We start with a nanobody modelled against the protein component of ribonuclease P from Pseudomonadota.

The target: MSAVERLTQWTEFQAVMAAGSVARTPHFVLHQWRPTQTNLAGPEFEKTPALFSLDVLMLGALTPKRWAKRAVTRNLIRRQIHSVSQEFAAQLRPTPYVVRLRTTFDTQKFISASSDALKIAVREELTQLFGKAISP

The starting design: EVQLVESGGGLVQPGGSLTLSCAASGFIFSIYSMAWYRQAPGKKRELVAGVDEDGRIGYMDSVKGRFTISRDNAKNSVYLQMNSLRAEDTAVYYCAAFIMGDEVRLYWGQGTLVTVSS

Predicted structure:
Amino acid sequence: MSAVERLTQWTEFQAVMAAGSVARTPHFVLHQWRPTQTNLAGPEFEKTPALFSLDVLMLGALTPKRWAKRAVTRNLIRRQIHSVSQEFAAQLRPTPYVVRLRTTFDTQKFISASSDALKIAVREELTQLFGKAISP
Amino acid sequence: EVQLVESGGGLVQPGGSLTLSCAASGFIFSIYSMAWYRQAPGKKRELVAGVDEDGRIGYMDSVKGRFTISRDNAKNSVYLQMNSLRAEDTAVYYCAAFIMGDEVRLYWGQGTLVTVSS
């Protein structure tokens, strides 16, 4: 059974996001840590091999408050990020990833919708996001 | 124009304290992650402490419990309180700012020297 371990430390999130993105959708960006990527210009960052075990699939979910003001919304999105990532676990490279919410879901579109309608929209988009990441 | 201006460095005895300040301008401060890095002579620049736009904080292991990072969005400033200073903390300290968009871009200040010596 494949397990997707979770990123928990700010330094882990920062390291993965600094490595750059590998897929995007209207509301999400997928970042992947790759040891040979140098997406930042400037002074050399201290690499953190001790932070990441080789050949371990890890995932962090980042939902900035400016894009999702309510905690219930952030929690719903984070739960779906983790849930959908498990569905793709066998197909993802065994490296650290971060899924980052990059903009607000249109409140006009979801004002009268239940949390189920937002959940469905989030899940469909995340399926697209991870689908892009596994397409060579 | 993006500017990060560090201040507060100097000479201090082991066990002493210093507060570093970084004044930022030329960007929307509240949506940036802010960090302090340091570089000792002959060594690579290393992350010391960081704080993101939502207030999440991280420290390197060797400074946990001794250093405190904070930000003040109203003053466009980030601070590093350094207590219980040791000789190995001697370095040029740099303020840095970054935002996660389609590409990560990191902005640097010019640095402020901290020397811990008896």
């Amino acid at each position: 059974m494949s397990a997707v371990e979770r990123l928990t430390q700010w330094t882990e999130f920062q390291a993965v996001m600094a490595a750059g993105s590998v897929a995007r959708t209207p509301h999400f960006v997928l970042h992947q840590w790759r040891p040979t990527q140098t997406n930042l210009a400037g002074p050399e960052f201290e690499k953190t091999p001790a932070l990441f075990s080789l050949d371990v699939l890890m995932l962090g979910a980042l939902t900035p408050k400016r894009w999702a003001k309510r905690a219930v919304t952030r929690n719903l999105i984070r739960r779906q990020i983790h849930s959908v990532s498990q569905e793709f676990a066998a197909q993802l490279r065994p490296t650290p990833y971060v899924v980052r919410l990059r903009t607000t879901f249109d409140t006009q579109k979801f004002i009268s919708a239940s949390s189920d309608a937002l959940k469905i929209a989030v899940r469909e988009e995340l399926t697209q996001l991870f689908g892009k990441a596994i397409s060579p | 124009e993006v500017q990060l201006v560090e201040s507060g460095g100097g000479l201090v005895q082991p066990g002493g304290s210093l507060t570093l300040s970084c004044a930022a301008s030329g960007f929307i401060f509240s949506i940036y992650s802010m960090a302090w890095y340091r570089q000792a002579p002959g060594k690579k620049r290393e992350l010391v402490a960081g704080v993101d736009e939502d207030g999440r904080i991280g420290y390197m292991d060797s400074v946990k419990g001794r250093f405190t990072i904070s930000r003040d969005n109203a003053k466009n400033s980030v601070y590093l309180q350094m207590n219980s200073l040791r000789a190995e903390d001697t370095a040029v300290y740099y303020c840095a700012a970054f935002i996660m968009g389609d590409e990560v871009r990191l902005y640097w200040g010019q640095g402020t020297l901290v020397t811990v010596s008896s």

Every complex here is a computed model, and every binding outcome is a prediction drawn from it rather than a measurement. Numbering runs sequentially along each chain, without an antibody scheme.

How does the nanobody sit? Its Leu47, Asp52 and Phe98 gather around the target's Trp10. Its Ile31, Glu53 and Asp54 meet a basic target loop carrying Lys65 and Arg66. CDR3 reaches the target's Met17, Arg100 and Arg102, while binder Tyr37, Leu106 and Trp108 rest against target Phe45. Each mutant is made from, and compared with, the best design so far, which we call the template.

## Mutant 1: Position 31

Ile31→Tyr, in CDR1, is predicted to bind more weakly. Isoleucine lies against the target's Arg66. A tyrosine ring can also stack on arginine, but this mutant has no reliable placement, so contacts cannot tell us why it falls behind. We keep the template.

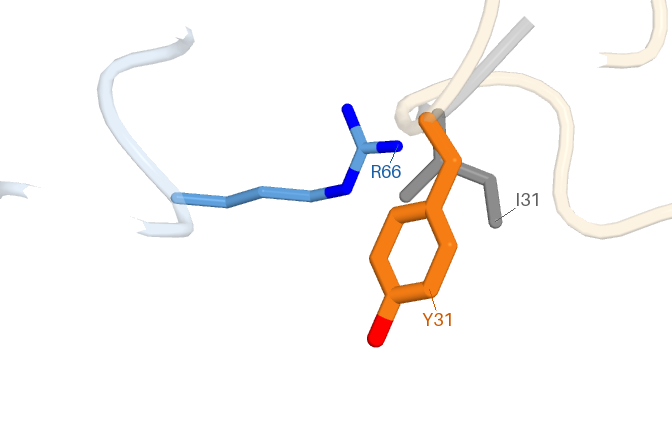
Ile31→Tyr beside target Arg66, with the old side chain gray, the new one orange and target residues blue. Here and below, any dashes link polar atoms that lie close in one sampled model; the text counts only contacts that most of the models share.

## Mutant 2: Positions 56 and 101

Arg56→Tyr + Gly101→Thr comes out far behind in the prediction. In the template, Arg56 of CDR2 grazes target Trp10 and Leu62, and the backbone of Gly101 in CDR3 hydrogen-bonds to target Arg100. Branched threonine might distort that backbone, but the mutant's pose is uncertain and either substitution could be responsible.

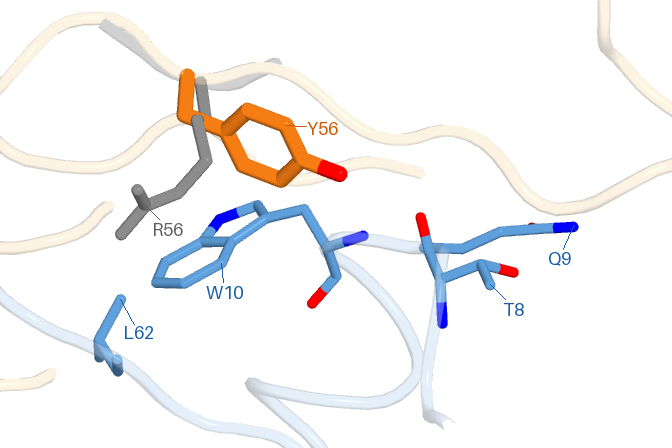
Arg56→Tyr near target Thr8, Gln9, Trp10 and Leu62.

## Mutant 3: Positions 57 and 100

Ile57→Leu + Met100→Gly is predicted to destabilize the complex severely, leaving no dependable pose. Ile57 in CDR2 only brushes target Trp10, whereas Met100 in CDR3 presses against target Met17 and Arg100. Glycine removes that side chain altogether, which makes it the likelier cause, though it is not tested alone.

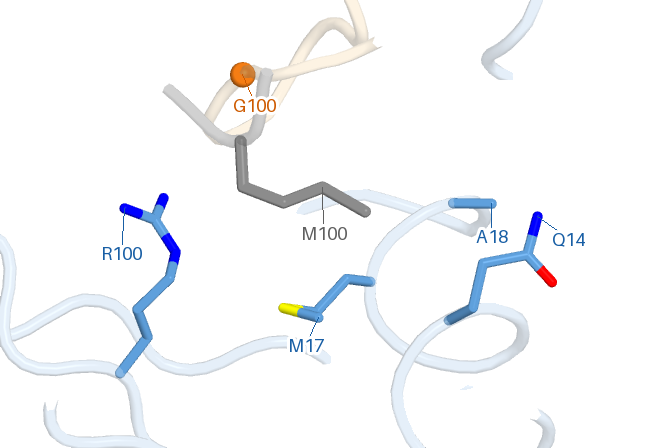
Met100→Gly, laid onto the template's pose, with target Gln14, Met17, Ala18 and Arg100.

## Mutant 4: Positions 50 and 105

With Gly50→Ile + Arg105→Tyr, predicted binding is much weaker. Both original contacts are marginal: Gly50 in CDR2 with target Trp10, and Arg105 in CDR3 with target Leu40. Isoleucine may crowd the space beside the tryptophan, but without a settled pose that remains a guess.

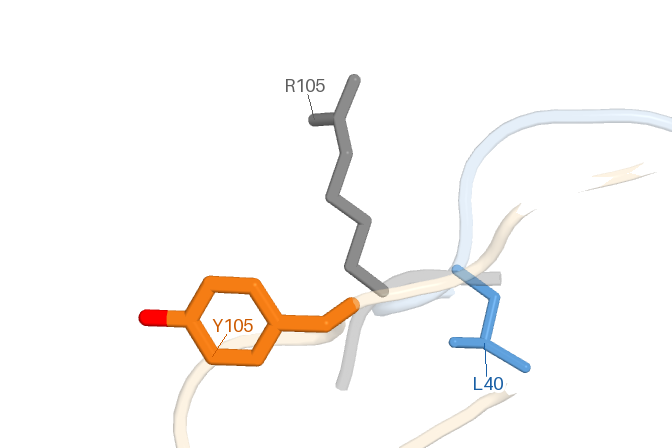
Arg105→Tyr, laid onto the template's pose, beside target Leu40.

## Mutant 5: Positions 51 and 105

Val51→Ile + Arg105→Lys comes out about level in the prediction. In CDR2, Ile51 skims target Trp10 as valine does, and now Gln14 too, while Lys105 makes no lasting contact. Packing is lost between binder Glu53 and target Arg66, and between binder Leu106 and target Phe45. These conservative substitutions seem tolerated, but we carry neither forward.

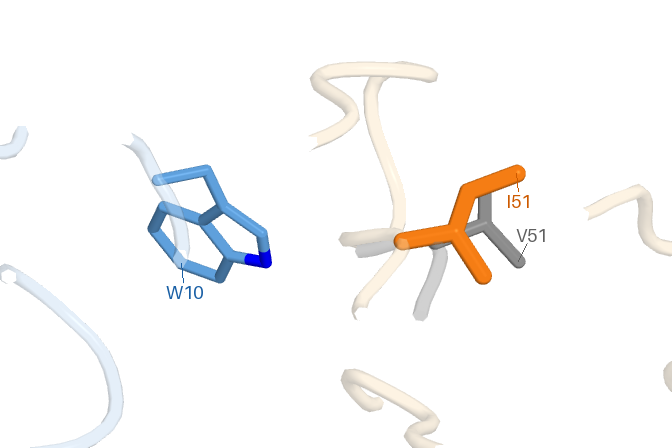
Val51→Ile beside target Trp10.

## Mutant 6: Positions 101 and 104

Gly101→Asn + Val104→Ile is far less likely to bind, by the model, and cannot be placed reliably. In the template, these CDR3 residues supply a backbone hydrogen bond to target Arg100 and packing against target Leu40, respectively. Perhaps the loop needs glycine's flexibility, although each replacement of Gly101 so far comes with another substitution.

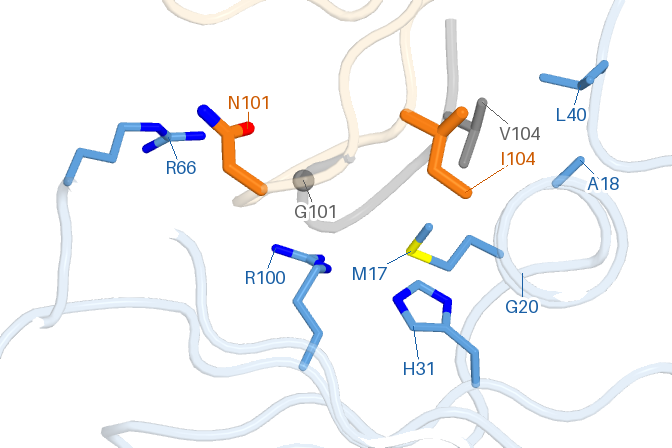
Gly101→Asn + Val104→Ile, laid onto the template's pose, near target Met17, Leu40, Arg66 and Arg100.

## Mutant 7: Position 56

Arg56→Tyr on its own is predicted to bind much more weakly, with no clear pose. So this substitution could account for mutant 2 by itself. Arginine's faint contacts with target Trp10 and Leu62 do not explain so large an effect; its charge or flexible reach may matter.

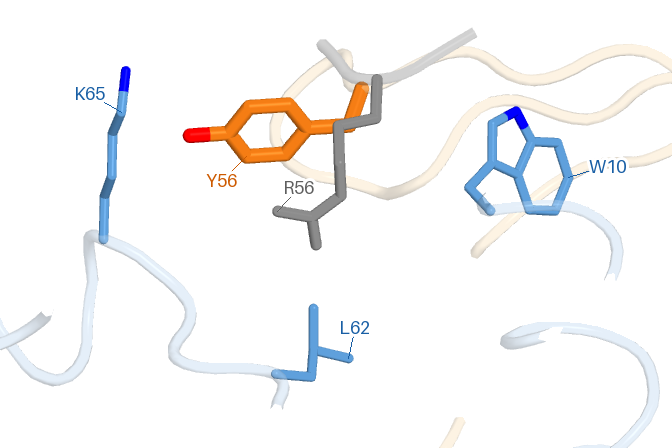
Arg56→Tyr with target Trp10, Leu62 and Lys65.

## Mutant 8: Positions 53 and 56

Glu53→Ala + Arg56→Tyr falls far behind in the prediction, again without a trustworthy placement. Glu53 in CDR2 leans on target Arg66 and forms a salt bridge that alanine cannot make. Since Tyr56 alone is so damaging, we cannot judge what that bridge is worth.

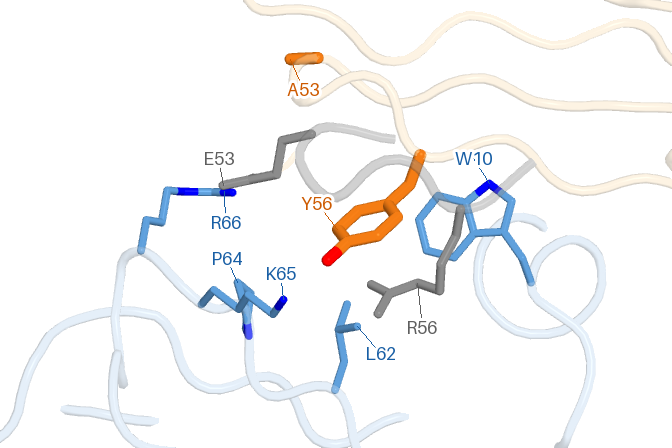
Glu53→Ala + Arg56→Tyr with target Trp10, Leu62, Pro64, Lys65 and Arg66.

## Mutant 9: Position 100

Met100→Phe is predicted to stabilize the complex. Phenylalanine keeps the packing against Met17 on the target's helix, while the contact with target Arg100 changes from packing to a hydrogen bond from the binder's backbone. A rigid ring plausibly seats CDR3 better than flexible methionine does. Phe100 joins the template.

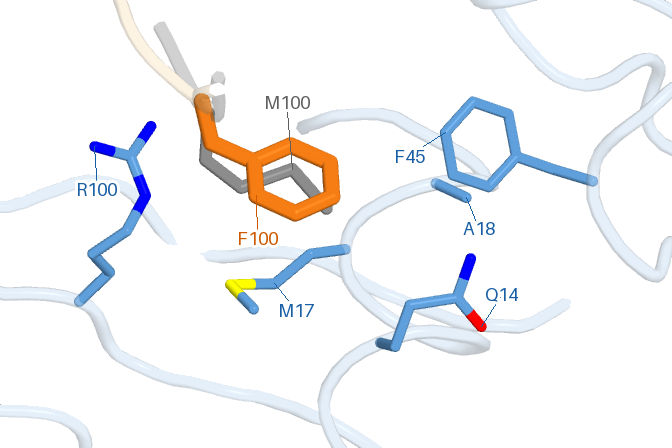
Met100→Phe among target Gln14, Met17, Ala18, Phe45 and Arg100.

## Mutant 10: Positions 100 and 106

For Phe100→Leu + Leu106→Ile, predicted binding is far weaker and the pose is unresolved. The template sets Phe100 against target Met17 and Leu106, also in CDR3, against target Phe45. Both replacements remain hydrophobic, which suggests that shape matters at one or both sites.

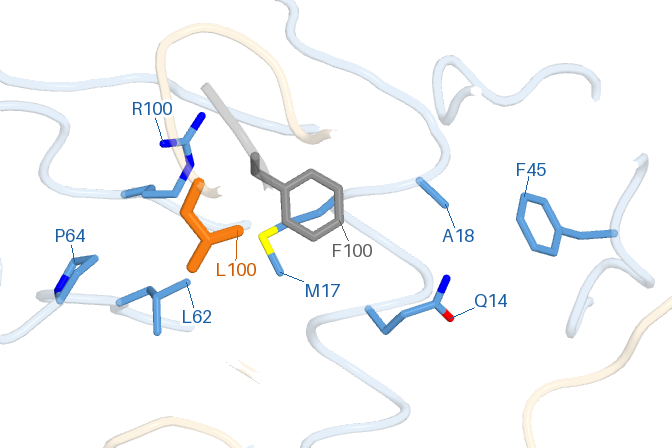
Phe100→Leu near target Met17, Phe45, Leu62, Pro64 and Arg100.

## Mutant 11: Positions 31 and 53

Ile31→Tyr + Glu53→Asp is predicted to bind more tightly, and the nanobody shifts on the target. Where isoleucine meets only target Arg66, Tyr31 lies along Lys65, Arg66 and Lys69. The shorter Asp53 gives up the salt bridge to target Arg66 and nestles against Lys65, hydrogen-bonding through both its backbone and its side chain.

Elsewhere, binder Tyr32 picks up target Arg66, and binder Lys44 forms a salt bridge with target Glu44. Binder Leu47 lets go of target Trp10, and binder Asp54 of target Lys65. Remember that Tyr31 alone falls behind in mutant 1, so its value may depend on Asp53, Phe100 or the new pose. Both substitutions enter the template.

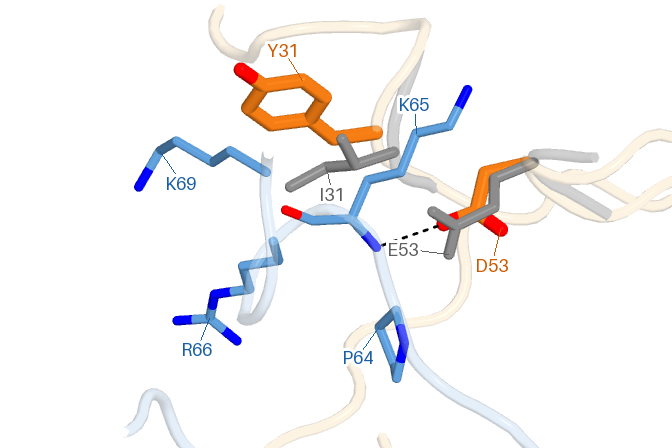
Ile31→Tyr + Glu53→Asp, with the old binder laid onto the new pose, beside target Pro64, Lys65, Arg66 and Lys69.

## Mutant 12: Positions 31 and 100

Tyr31→Ile + Phe100→Leu is predicted to destabilize the complex greatly, and no firm pose emerges. In the shifted template, Tyr31 covers the basic loop, while Phe100 sits among target Trp10, Met17, Leu62, Pro64 and Arg100, its backbone hydrogen-bonded to target Trp67. Smaller aliphatic side chains probably cover these surfaces poorly, though we cannot apportion the loss.

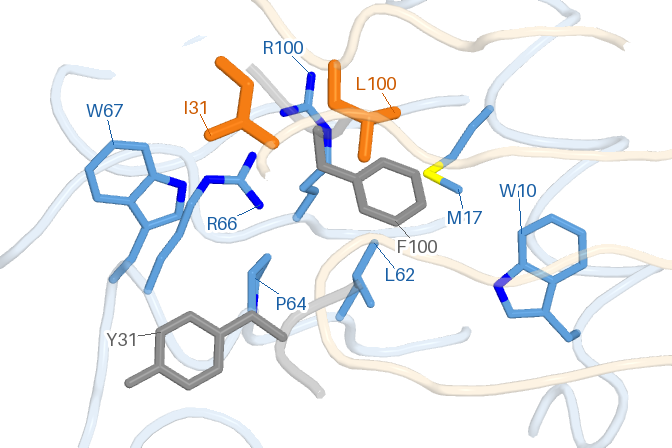
Tyr31→Ile + Phe100→Leu with target Trp10, Met17, Leu62, Pro64, Arg66, Trp67 and Arg100.

## Mutant 13: Positions 30 and 52

By the model, Ser30→Ala + Asp52→Tyr is much less likely to bind. Ser30 in CDR1 scarcely reaches target Lys65, but Asp52 in CDR2 sits directly against target Trp10. A bulky ring may not fit there, although paired substitutions and an uncertain pose leave the cause open.

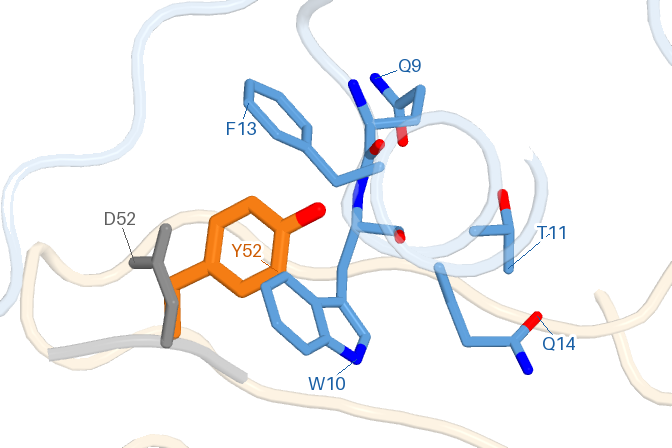
Asp52→Tyr, laid onto the template's pose, with target Gln9, Trp10, Thr11, Phe13 and Gln14.

## Mutant 14: Positions 98 and 99

Phe98→Tyr + Ile99→Asp, in CDR3, comes out ahead in the prediction. Tyr98 keeps a ring against target Trp10 and also engages Gln14. Isoleucine hardly reaches target Arg66, whereas Asp99 forms a salt bridge with it. The backbone of binder Phe100 also regains its hydrogen bond to target Arg100. Both charge pairing and broader packing may contribute, and we carry the pair forward.

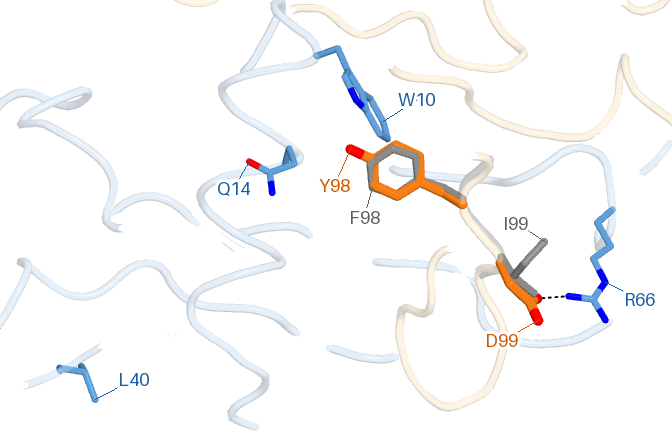
Phe98→Tyr + Ile99→Asp with target Trp10, Gln14, Leu40 and Arg66.

## Mutant 15: Positions 31 and 98

Tyr31→Ile + Tyr98→Leu is predicted to bind far more weakly. Ile31 still meets target Lys65 and Arg66 but misses Lys69, and Leu98 only grazes target Trp10 and Gln14. Binder Val104 also loses its packing against target Arg100. The rings appear to offer reach that their replacements lack, though neither effect is isolated. The template stands.

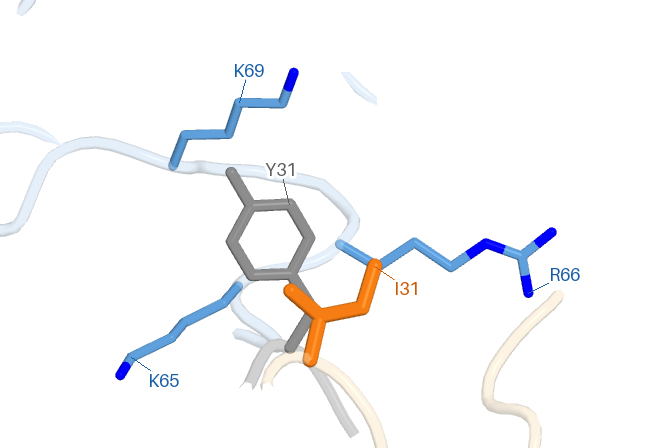
Tyr31→Ile beside target Lys65, Arg66 and Lys69.

## What this target wants

The best design is mutant 14, carrying Ile31→Tyr + Glu53→Asp + Phe98→Tyr + Ile99→Asp + Met100→Phe. Its predicted binding is far stronger than the starting design's, and its interface is modelled with confidence.

Its sequence: EVQLVESGGGLVQPGGSLTLSCAASGFIFSYYSMAWYRQAPGKKRELVAGVDDDGRIGYMDSVKGRFTISRDNAKNSVYLQMNSLRAEDTAVYYCAAYDFGDEVRLYWGQGTLVTVSS

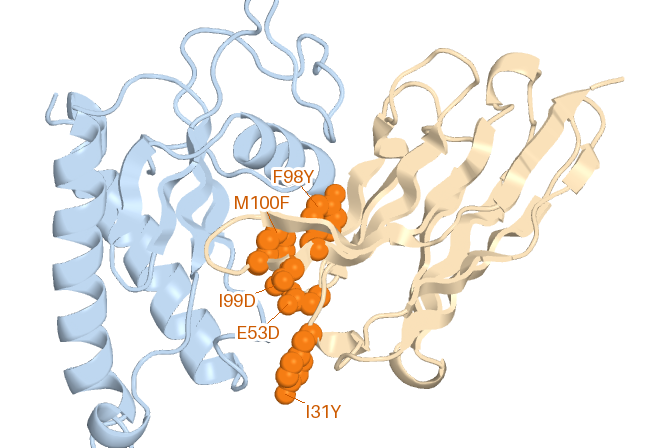
The whole final complex, with the target pale blue, the binder pale orange and side chains that differ from the start as orange spheres.

The predictions favor aromatic side chains against the target's helix and the hydrophobic surface beside it. Binder Phe100, the only gain shown by a lone substitution, sits among target Trp10, Met17, Leu62 and Pro64, while binder Tyr98 covers target Trp10 and Gln14.

Around that core, they favor a binder that complements positive charge. At the target's Lys65 to Lys69 loop, that means a broad ring at binder position 31 together with a short acid at 53, plus Asp99 facing target Arg66. Binder Asp54, Asp102 and Glu103 form salt bridges with target Arg78, Arg102 and Arg24, respectively. The predictions also favor keeping binder Arg56, which ends up against target Phe13 and hydrogen-bonded to the backbone of target Ala61.

The clearest thing to avoid in the binder is tyrosine at 56. On the weaker evidence of paired substitutions, the predictions also disfavor shrinking the rings at 98 and 100, adding bulk at 50 or 52 beside target Trp10, and replacing Gly101. And as position 31 suggests, a side chain disfavored in one template can belong in another once its neighbors change.